# Mutating a nanobody against a nuclear transport factor 2 family protein

The nanobody covers a largely helical surface, bordered by loops, on a nuclear transport factor 2 family protein from Actinomycetes. This surface mixes hydrophobic side chains with a cluster of aspartates and a loop carrying lysine and arginine.

Target sequence: MRITVPDDCGNSPRNLLVSQLSVDWAAGNLDDVRAWLADDVRWEVLGDPGRDVEGALSLPRDVQEVEVYTAINHGKAASCNGCLVTPTEQIDFCHVFRFSGVAKTARIVHIRTYLVRS

Starting nanobody: QVQLVESGGGLVQPGGSLRLSCAASGFTILVASVGWFRQDPGKEREFVAALAVLDGETAYADSVKGRFTISRDNAKNTLYLQMNNPKPEDTAVYYCARFFGPGDYGGSSTPSYWGQGTQVTVSS

The predicted pose of the binder on its target:
């Protein structure tokens, strides 16, 4: 899988973290993503109310390329957007994360994911 | 793809020094907990040293404390193990590894990725 992450100065470690989490999600490195999730995490994929956390974790399949566009954070919130390329489609994604606190080791308690397929 | 590539292994005399390198690709070493393990033939891999995610706190196995130093160069995306005063019992294949999650290398001690390993031989 080809990985592109912007060379901007994300001086905030949380921006780097959510970029890496998005890359791990795209690559199917699910244990690495799961390890950042709180035990009672909520993961909402917009328009897909029946999907549980494991379904959201394993949503990307056969990803050949991932590109991260932007990562931002403020307080307990962070967001990362980009795109996935598979043999059959391109999927633009945006994850909005909420952490349990501002500590570096705080776990993710909520993710809202927006997908646009083309 | 996540890759870890070790280099710098070889033959070293007791009391000498050797520096191992691990070039990482497919992730940024700044936001990962990373470390070194080693394996004698016929034994399980054992922990040597780790850097914790985000704050760079270090941990060492008791057998290497004061002799080995873990460090990183974030600009080169490279992890190092400086091996000073090596002993014959330090002879092993050394592996670079990436751990799960935000904690210390502790409770989930199974790394998510491994390098291919580099042989270190300390002459007796």
């Amino acid at each position: 899988m080809r990985i592109t992450v912007p060379d901007d100065c994300g001086n905030s470690p949380r921006n780097l973290l959510v970029s890496q989490l998005s890359v791990d999600w795209a690559a199917g490195n699910l244990d690495d993503v799961r390890a950042w999730l709180a035990d009672d995490v909520r993961w909402e994929v917009l328009g897909d109310p029946g999907r549980d956390v494991e379904g959201a974790l394993s949503l990307p399949r056969d990803v050949q390329e991932v590109e991260v566009y932007t990562a931002i954070n403020h307080g307990k919130a962070a967001s990362c957007n980009g795109c996935l390329v598979t043999p059959t489609e391109q999927i633009d994604f945006c994850h909005v994360f909420r952490f349990s606190g501002v500590a570096k080791t705080a776990r993710i308690v909520h993710i809202r994911t927006y997908l646009v397929r083309s | 793809q996540v890759q870890l590539v070790e280099s710098g292994g070889g033959l070293v005399q007791p009391g000498g020094s050797l520096r191992l390198s691990c070039a990482a690709s497919g992730f940024t070493i700044l936001v990962a907990s990373v470390g070194w393990f080693r394996q004698d033939p016929g034994k399980e891999r054992e922990f040597v040293a780790a850097l914790a995610v985000l704050d760079g706190e270090t941990a060492y196995a008791d057998s290497v404390k004061g002799r080995f130093t873990i460090s990183r160069d974030n600009a080169k995306n490279t992890l190092y193990l400086q091996m000073n005063n090596p002993k014959p019992e330090d002879t092993a294949v050394y592996y670079c590894a990436r751990f799960f999650g935000p904690g210390d290398y502790g409770g989930s001690s199974t790394p998510s990725y491994w390098g291919q390993g580099t042989q270190v031989t300390v002459s007796s």

In the starting model, the binder's CDR1 residues L30 and V31 lie against target L16, while L54 in CDR2 meets target P13 and K104. In CDR3, R98 forms salt bridges with target D24 and D32, F100 rests on target D31 and D32, and P102 sits against target W36.

Nothing here is measured experimentally: structures and binding effects alike are computational predictions. Numbering is sequential along each chain and follows no antibody scheme. Each step mutates the incumbent, meaning the best design so far.

## Step 1: V31L/G106T

If V31L/G106T is applied to the binder, predicted binding stays about flat. At position 31, leucine keeps valine's contacts with target L16 and Q20 and trades L17 for S19, apparently an even exchange. Position 106 in CDR3 has no stable contact as either glycine or threonine. The starting design remains the incumbent.

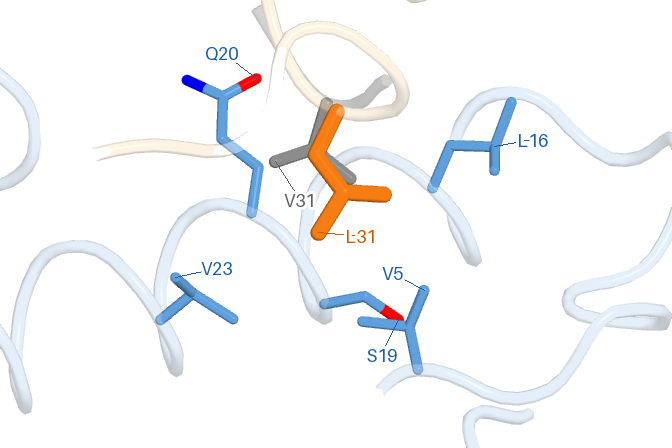
V31L beside target L16, S19 and Q20, with the old side chain gray, the new one orange and target residues blue. Only one of the repeated predictions is pictured each time, with dashes for its possible hydrogen bonds; a bond that most other predictions lack is treated as absent in the text.

## Step 2: S112V/Y113N

S112V/Y113N likely makes the modelled binder neither tighter nor looser. Valine lacks the hydroxyl that S112 uses to hydrogen-bond with target D32, and N113 loses the tyrosine's glancing contact with target N29 and D32. The pose shifts, bringing hydrogen bonds from binder T28 to target Q20 and from the binder's L54 and D55 backbone to target K104. These may offset the loss. Neither mutation is kept.

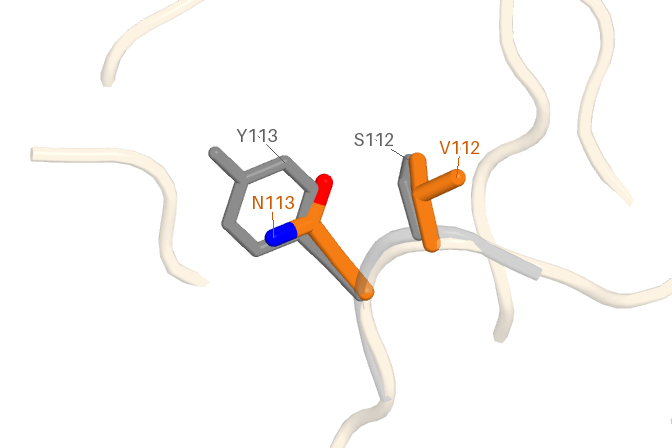
S112V/Y113N, with no target residue near enough to draw.

## Step 3: T28V/V31M

On this prediction, T28V/V31M would make binding stronger. T28 only grazes target Q20, whereas V28 packs against target I3 and V5. M31 retains target L16 and Q20, gives up L17 and reaches V5, C9 and S19. Elsewhere, binder V53 gains target L16 and binder F100 leaves target D31.

Better coverage of a hydrophobic patch, by a nonpolar valine and a long, flexible methionine, is a plausible cause, though the credit cannot be divided. Both mutations carry forward.

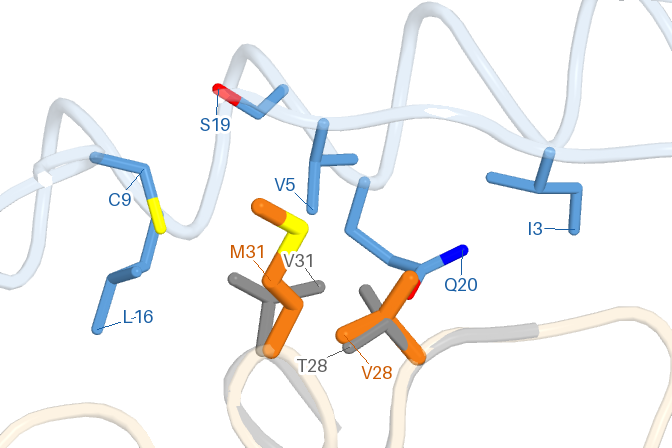
T28V/V31M among target I3, V5, C9, L16, S19 and Q20.

## Step 4: G26R/Y113H

Against the target, the G26R/Y113H variant is predicted to perform far better than the incumbent. G26 in CDR1 merely brushes target I3 and V23. Arginine hydrogen-bonds to the backbone of target A27, while its own backbone bonds to target N29.

Binder Y113 already contacts and hydrogen-bonds to target D32 in the incumbent, and histidine does the same. Binder R98 also gains packing against D32. The new bonds suggest position 26 matters, but this pair cannot establish that. Both mutations join the incumbent.

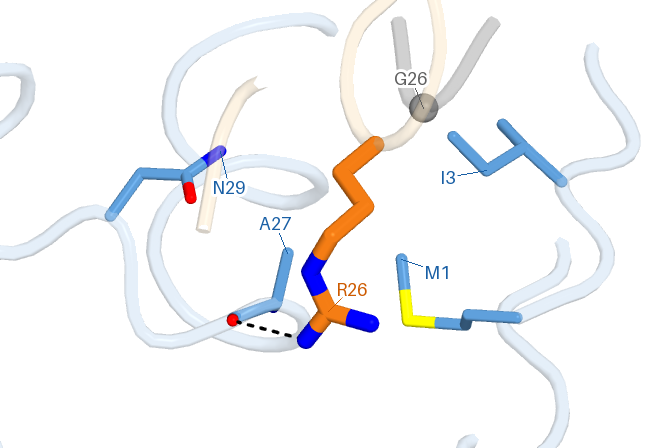
G26R beside target M1, I3, A27 and N29.

## Step 5: R26G/P102G

With R26G/P102G applied, computed binding drops sharply. G26 keeps the backbone bond to target N29 but has no side chain to reach A27. P102 lies against target W36, T105 and R107, whereas glycine only skims W36. Binder F100 also slips from target D32 to D31. Either mutation could be responsible, and the incumbent stands.

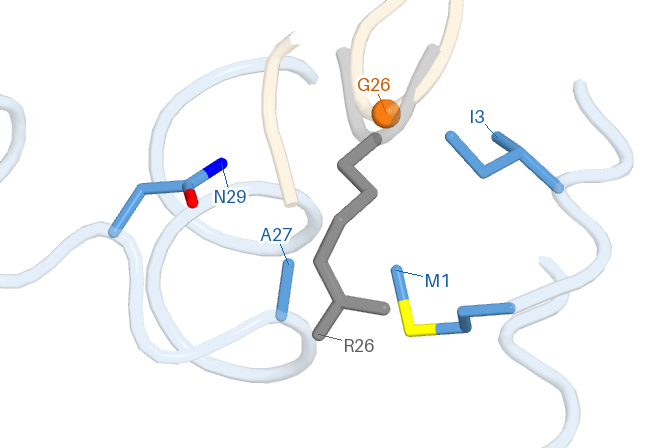
R26G with target M1, I3, A27 and N29.

## Step 6: R26G

R26G alone is expected to make a looser binder than the incumbent. Its hydrogen bonds to target A27 and N29 give way to faint contacts, and a new bond from binder Q1 to the A27 backbone apparently fails to compensate. This isolates a benefit from R26, which stays. The loss is smaller than in step 5, suggesting that P102G adds to the damage there.

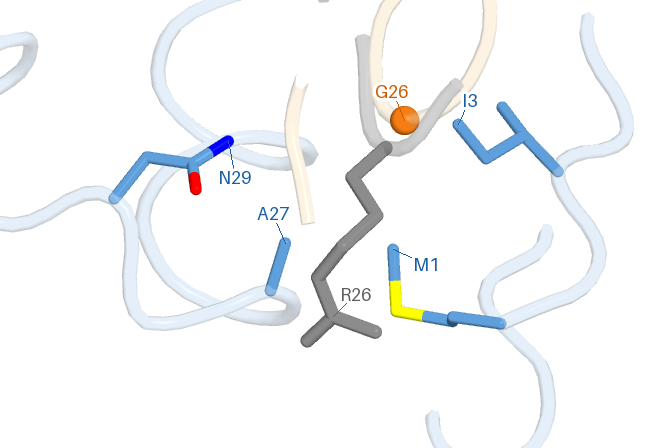
The single mutation R26G near target A27 and N29.

## Step 7: R98E/P102A

By this prediction, R98E/P102A would make binding much weaker. The variant cannot be placed reliably on the target, so its contacts are unknown. Glutamate puts a negative charge where R98 pairs with target D24 and D32, making repulsion a reasonable suspect. Alanine also offers less surface than proline to target W36, and the effects are not separated. Both mutations are dropped.

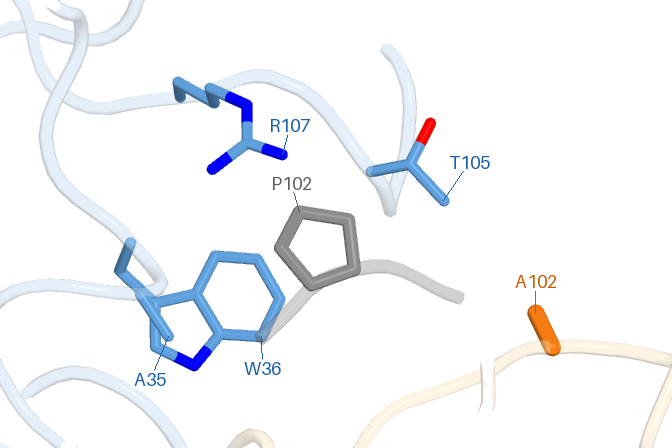
P102A overlaid on the earlier pose, with target A35, W36, T105 and R107.

## Step 8: F100L/P102G

The F100L/P102G variant performs on par with the incumbent in the model. Leucine keeps the phenylalanine's contact with target A35 and exchanges D32 for D31. G102 again loses the proline's packing, retaining only a light touch on target W36. With binder R26 present, neither ring seems essential, although one mutation could be masking the other. The incumbent is unchanged.

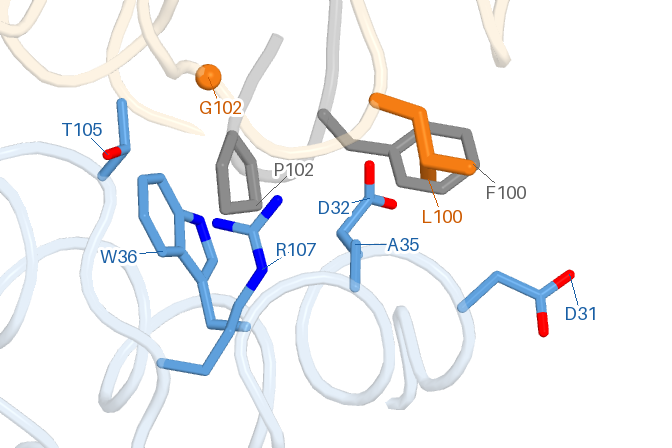
F100L/P102G facing target D31, D32, A35, W36, T105 and R107.

## Step 9: R26G/F100L

If the binder takes R26G/F100L, predicted binding goes down. G26 loses the hydrogen bonds to target A27 and N29, while L100 holds target A35 but lets go of D32. The decline resembles that of R26G alone, so the missing arginine probably explains it. Neither mutation is retained.

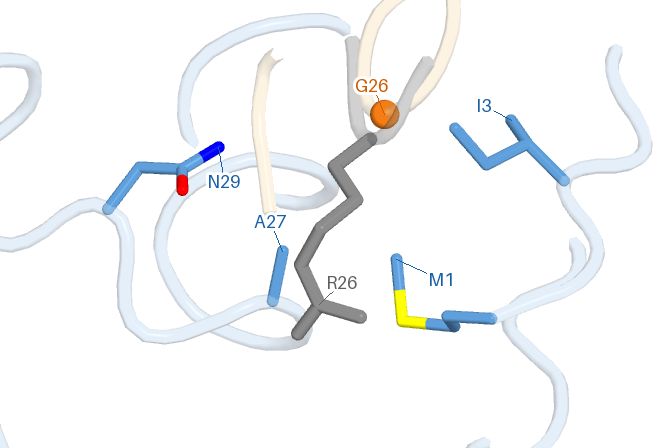
R26G next to target M1, I3, A27 and N29.

## Step 10: R98S

R98S likely makes the binder far looser, according to the computation, and no dependable pose emerges. Serine is short and neutral, so it cannot reproduce arginine's salt bridges to target D24 and D32. Since no negative charge is introduced, simply losing the arginine appears enough for a large penalty. R98 stays.

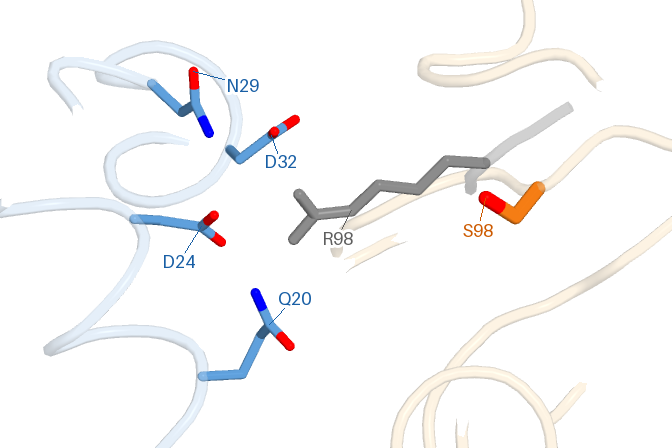
R98S with target Q20, D24, N29 and D32.

## Step 11: R98Y

As modelled, R98Y would make binding much weaker. The variant's placement is again uncertain. Tyrosine supplies bulk and a hydrogen-bonding group, but no positive charge for target D24 and D32. Taken with the serine and glutamate variants, this suggests the acidic site needs arginine's charge and reach. The incumbent holds.

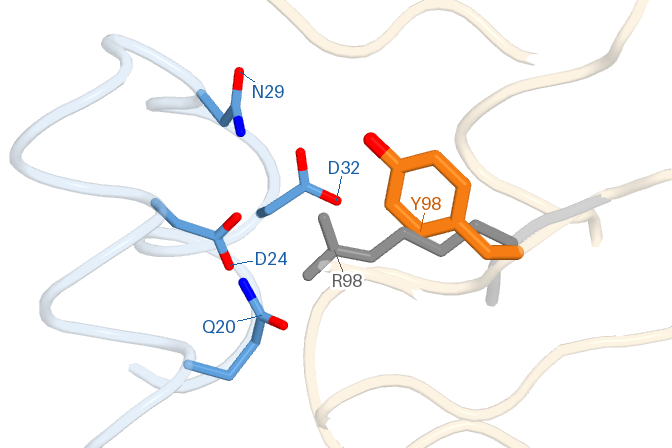
R98Y overlaid on the earlier pose, near target Q20, D24, N29 and D32.

## Step 12: R26I/L54D

Against the target, R26I/L54D is predicted to perform far worse than the incumbent. There is no trustworthy pose to interpret. Isoleucine's side chain cannot hydrogen-bond to target A27, and aspartate puts a charge where L54 nestles among target P13, L17, W36 and K104. Burying that charge could be costly even beside a lysine. Either mutation may be to blame, and both are discarded.

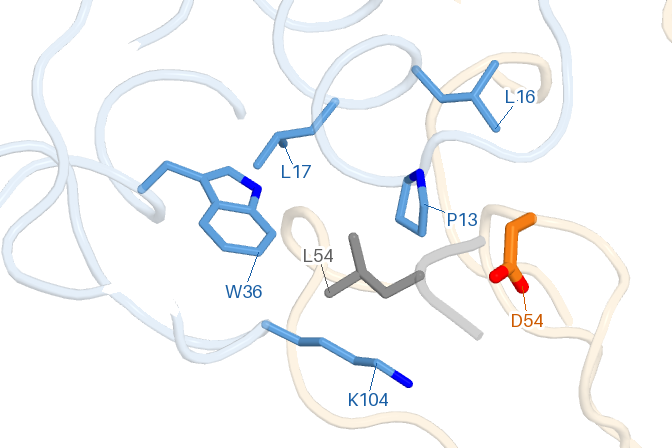
L54D overlaid on the earlier pose, among target P13, L16, L17, W36 and K104.

## Step 13: L30M/D55N

Applying L30M/D55N leaves expected binding about level. L30 only brushes target C9 and L16 in the incumbent, while methionine settles against C9. In CDR2, neutral N55 loses the aspartate's salt bridge and packing with target K104. Binder F100 moves from target D32 to D31. Gain and loss may cancel, or both may be minor. Neither mutation carries forward.

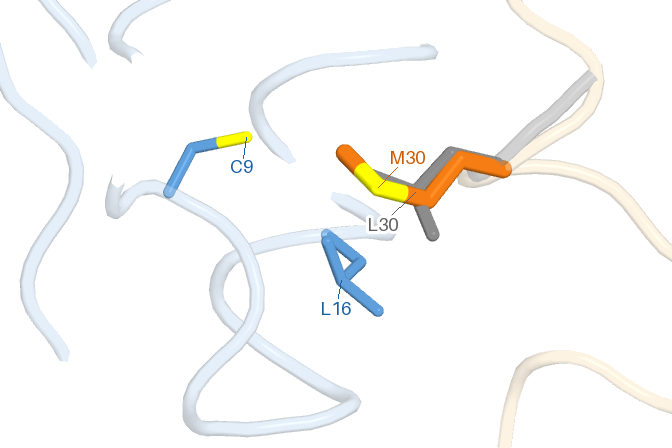
L30M beside target C9 and L16.

## Step 14: R26T/S112K

R26T/S112K is predicted to make a much looser binder. T26 preserves the backbone bond to target N29 but loses the bond to A27. K112 swaps serine's hydrogen bond with target D32 for a marginal contact with D31, and binder M31 loses target C9. The individual costs are unresolved, but a lysine near aspartates evidently need not form a salt bridge. The incumbent remains.

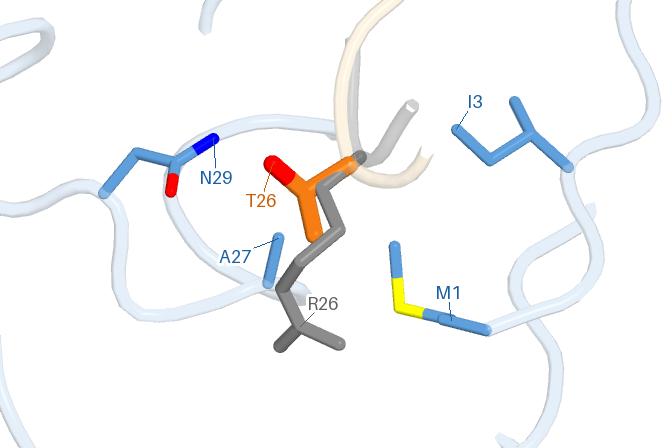
R26T near target M1, I3, A27 and N29.

## Step 15: R26K/V28I

On this prediction, R26K/V28I would weaken binding. Lysine keeps the positive charge and the backbone bond to target N29, yet misses A27. I28 retains the backbone bond to target Q20 that V28 makes in the incumbent, and adds packing against target I3. The visible loss is at position 26, hinting that arginine's guanidinium group matters beyond its charge, though V28I is not isolated. Both are left behind.

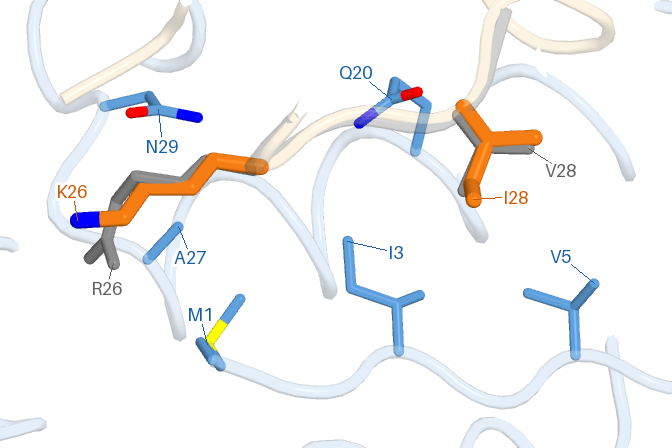
R26K/V28I with target I3, V5, Q20, A27 and N29.

## Step 16: P102G

The P102G variant performs about as well as the incumbent in the computation. Packing against target W36, T105 and R107 shrinks to a slight touch on W36, while binder F100 picks up target D31. The contacts do not readily explain why this costs so little. Comparison with steps 5 and 6 suggests that proline matters more when R26 is absent. P102 is retained.

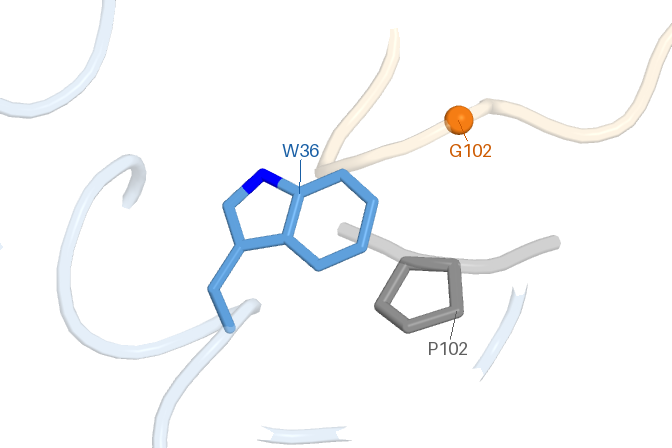
P102G beside target W36, with the old binder overlaid on the new pose.

## Step 17: R26V

If R26V is introduced, predicted binding falls steeply, and the model finds no reliable pose. Valine cannot make arginine's side-chain bond to target A27, but neither can glycine, which costs less. Valine, isoleucine and threonine all branch at the beta carbon and all accompany large losses here, so branching may disturb the CDR1 backbone. Of those, only valine is tested alone. R26 stays.

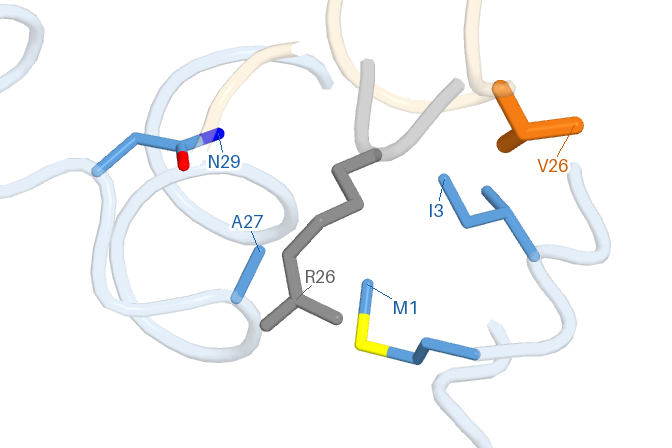
R26V overlaid on the earlier pose, with target M1, I3, A27 and N29.

## Step 18: F100K

F100K likely makes the modelled binder tighter than the incumbent. Phenylalanine rests against target D32 and A35, while lysine keeps only A35, so the contacts do not explain the gain. A positive charge near target D31 and D32 may provide longer-range attraction that phenylalanine and leucine lack, although no salt bridge appears. F100K is kept.

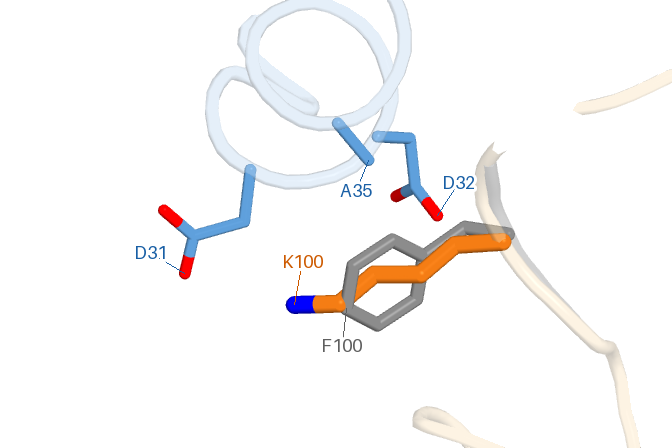
F100K beside target D31, D32 and A35.

## The resulting design and what this target wants

The best design overall carries G26R/T28V/V31M/F100K/Y113H. It is predicted to bind far better than the starting nanobody, and its interface is modelled with confidence.

Final sequence: QVQLVESGGGLVQPGGSLRLSCAASRFVILMASVGWFRQDPGKEREFVAALAVLDGETAYADSVKGRFTISRDNAKNTLYLQMNNPKPEDTAVYYCARFKGPGDYGGSSTPSHWGQGTQVTVSS

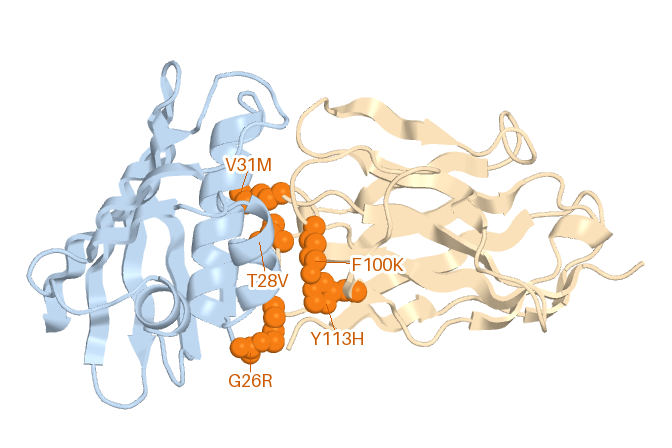
The final complex, with the target pale blue, the binder pale orange and side chains that differ from the start as orange spheres.

The predictions most clearly favor arginine at binder positions 98 and 26. R98 pairs with target D24 and D32, while R26 hydrogen-bonds to target A27 and N29. Near the acidic patch, they also favor lysine over phenylalanine at binder position 100. Binder H113 hydrogen-bonds to target D32, though its separate benefit is unknown.

On the hydrophobic side, the predictions favor binder V28 and M31 as a pair, with methionine reaching target V5, C9 and L16. Binder L30, V53 and L54 extend the nonpolar coverage toward target P13 and W36. Binder P102 and the salt bridge from D55 to target K104 look more negotiable.

They argue against removing either arginine, and at position 26 especially against beta-branched replacements. Aspartate at 54 and lysine at 112 also deserve caution, but each appears only alongside a mutation of R26, so their own predicted costs remain unresolved.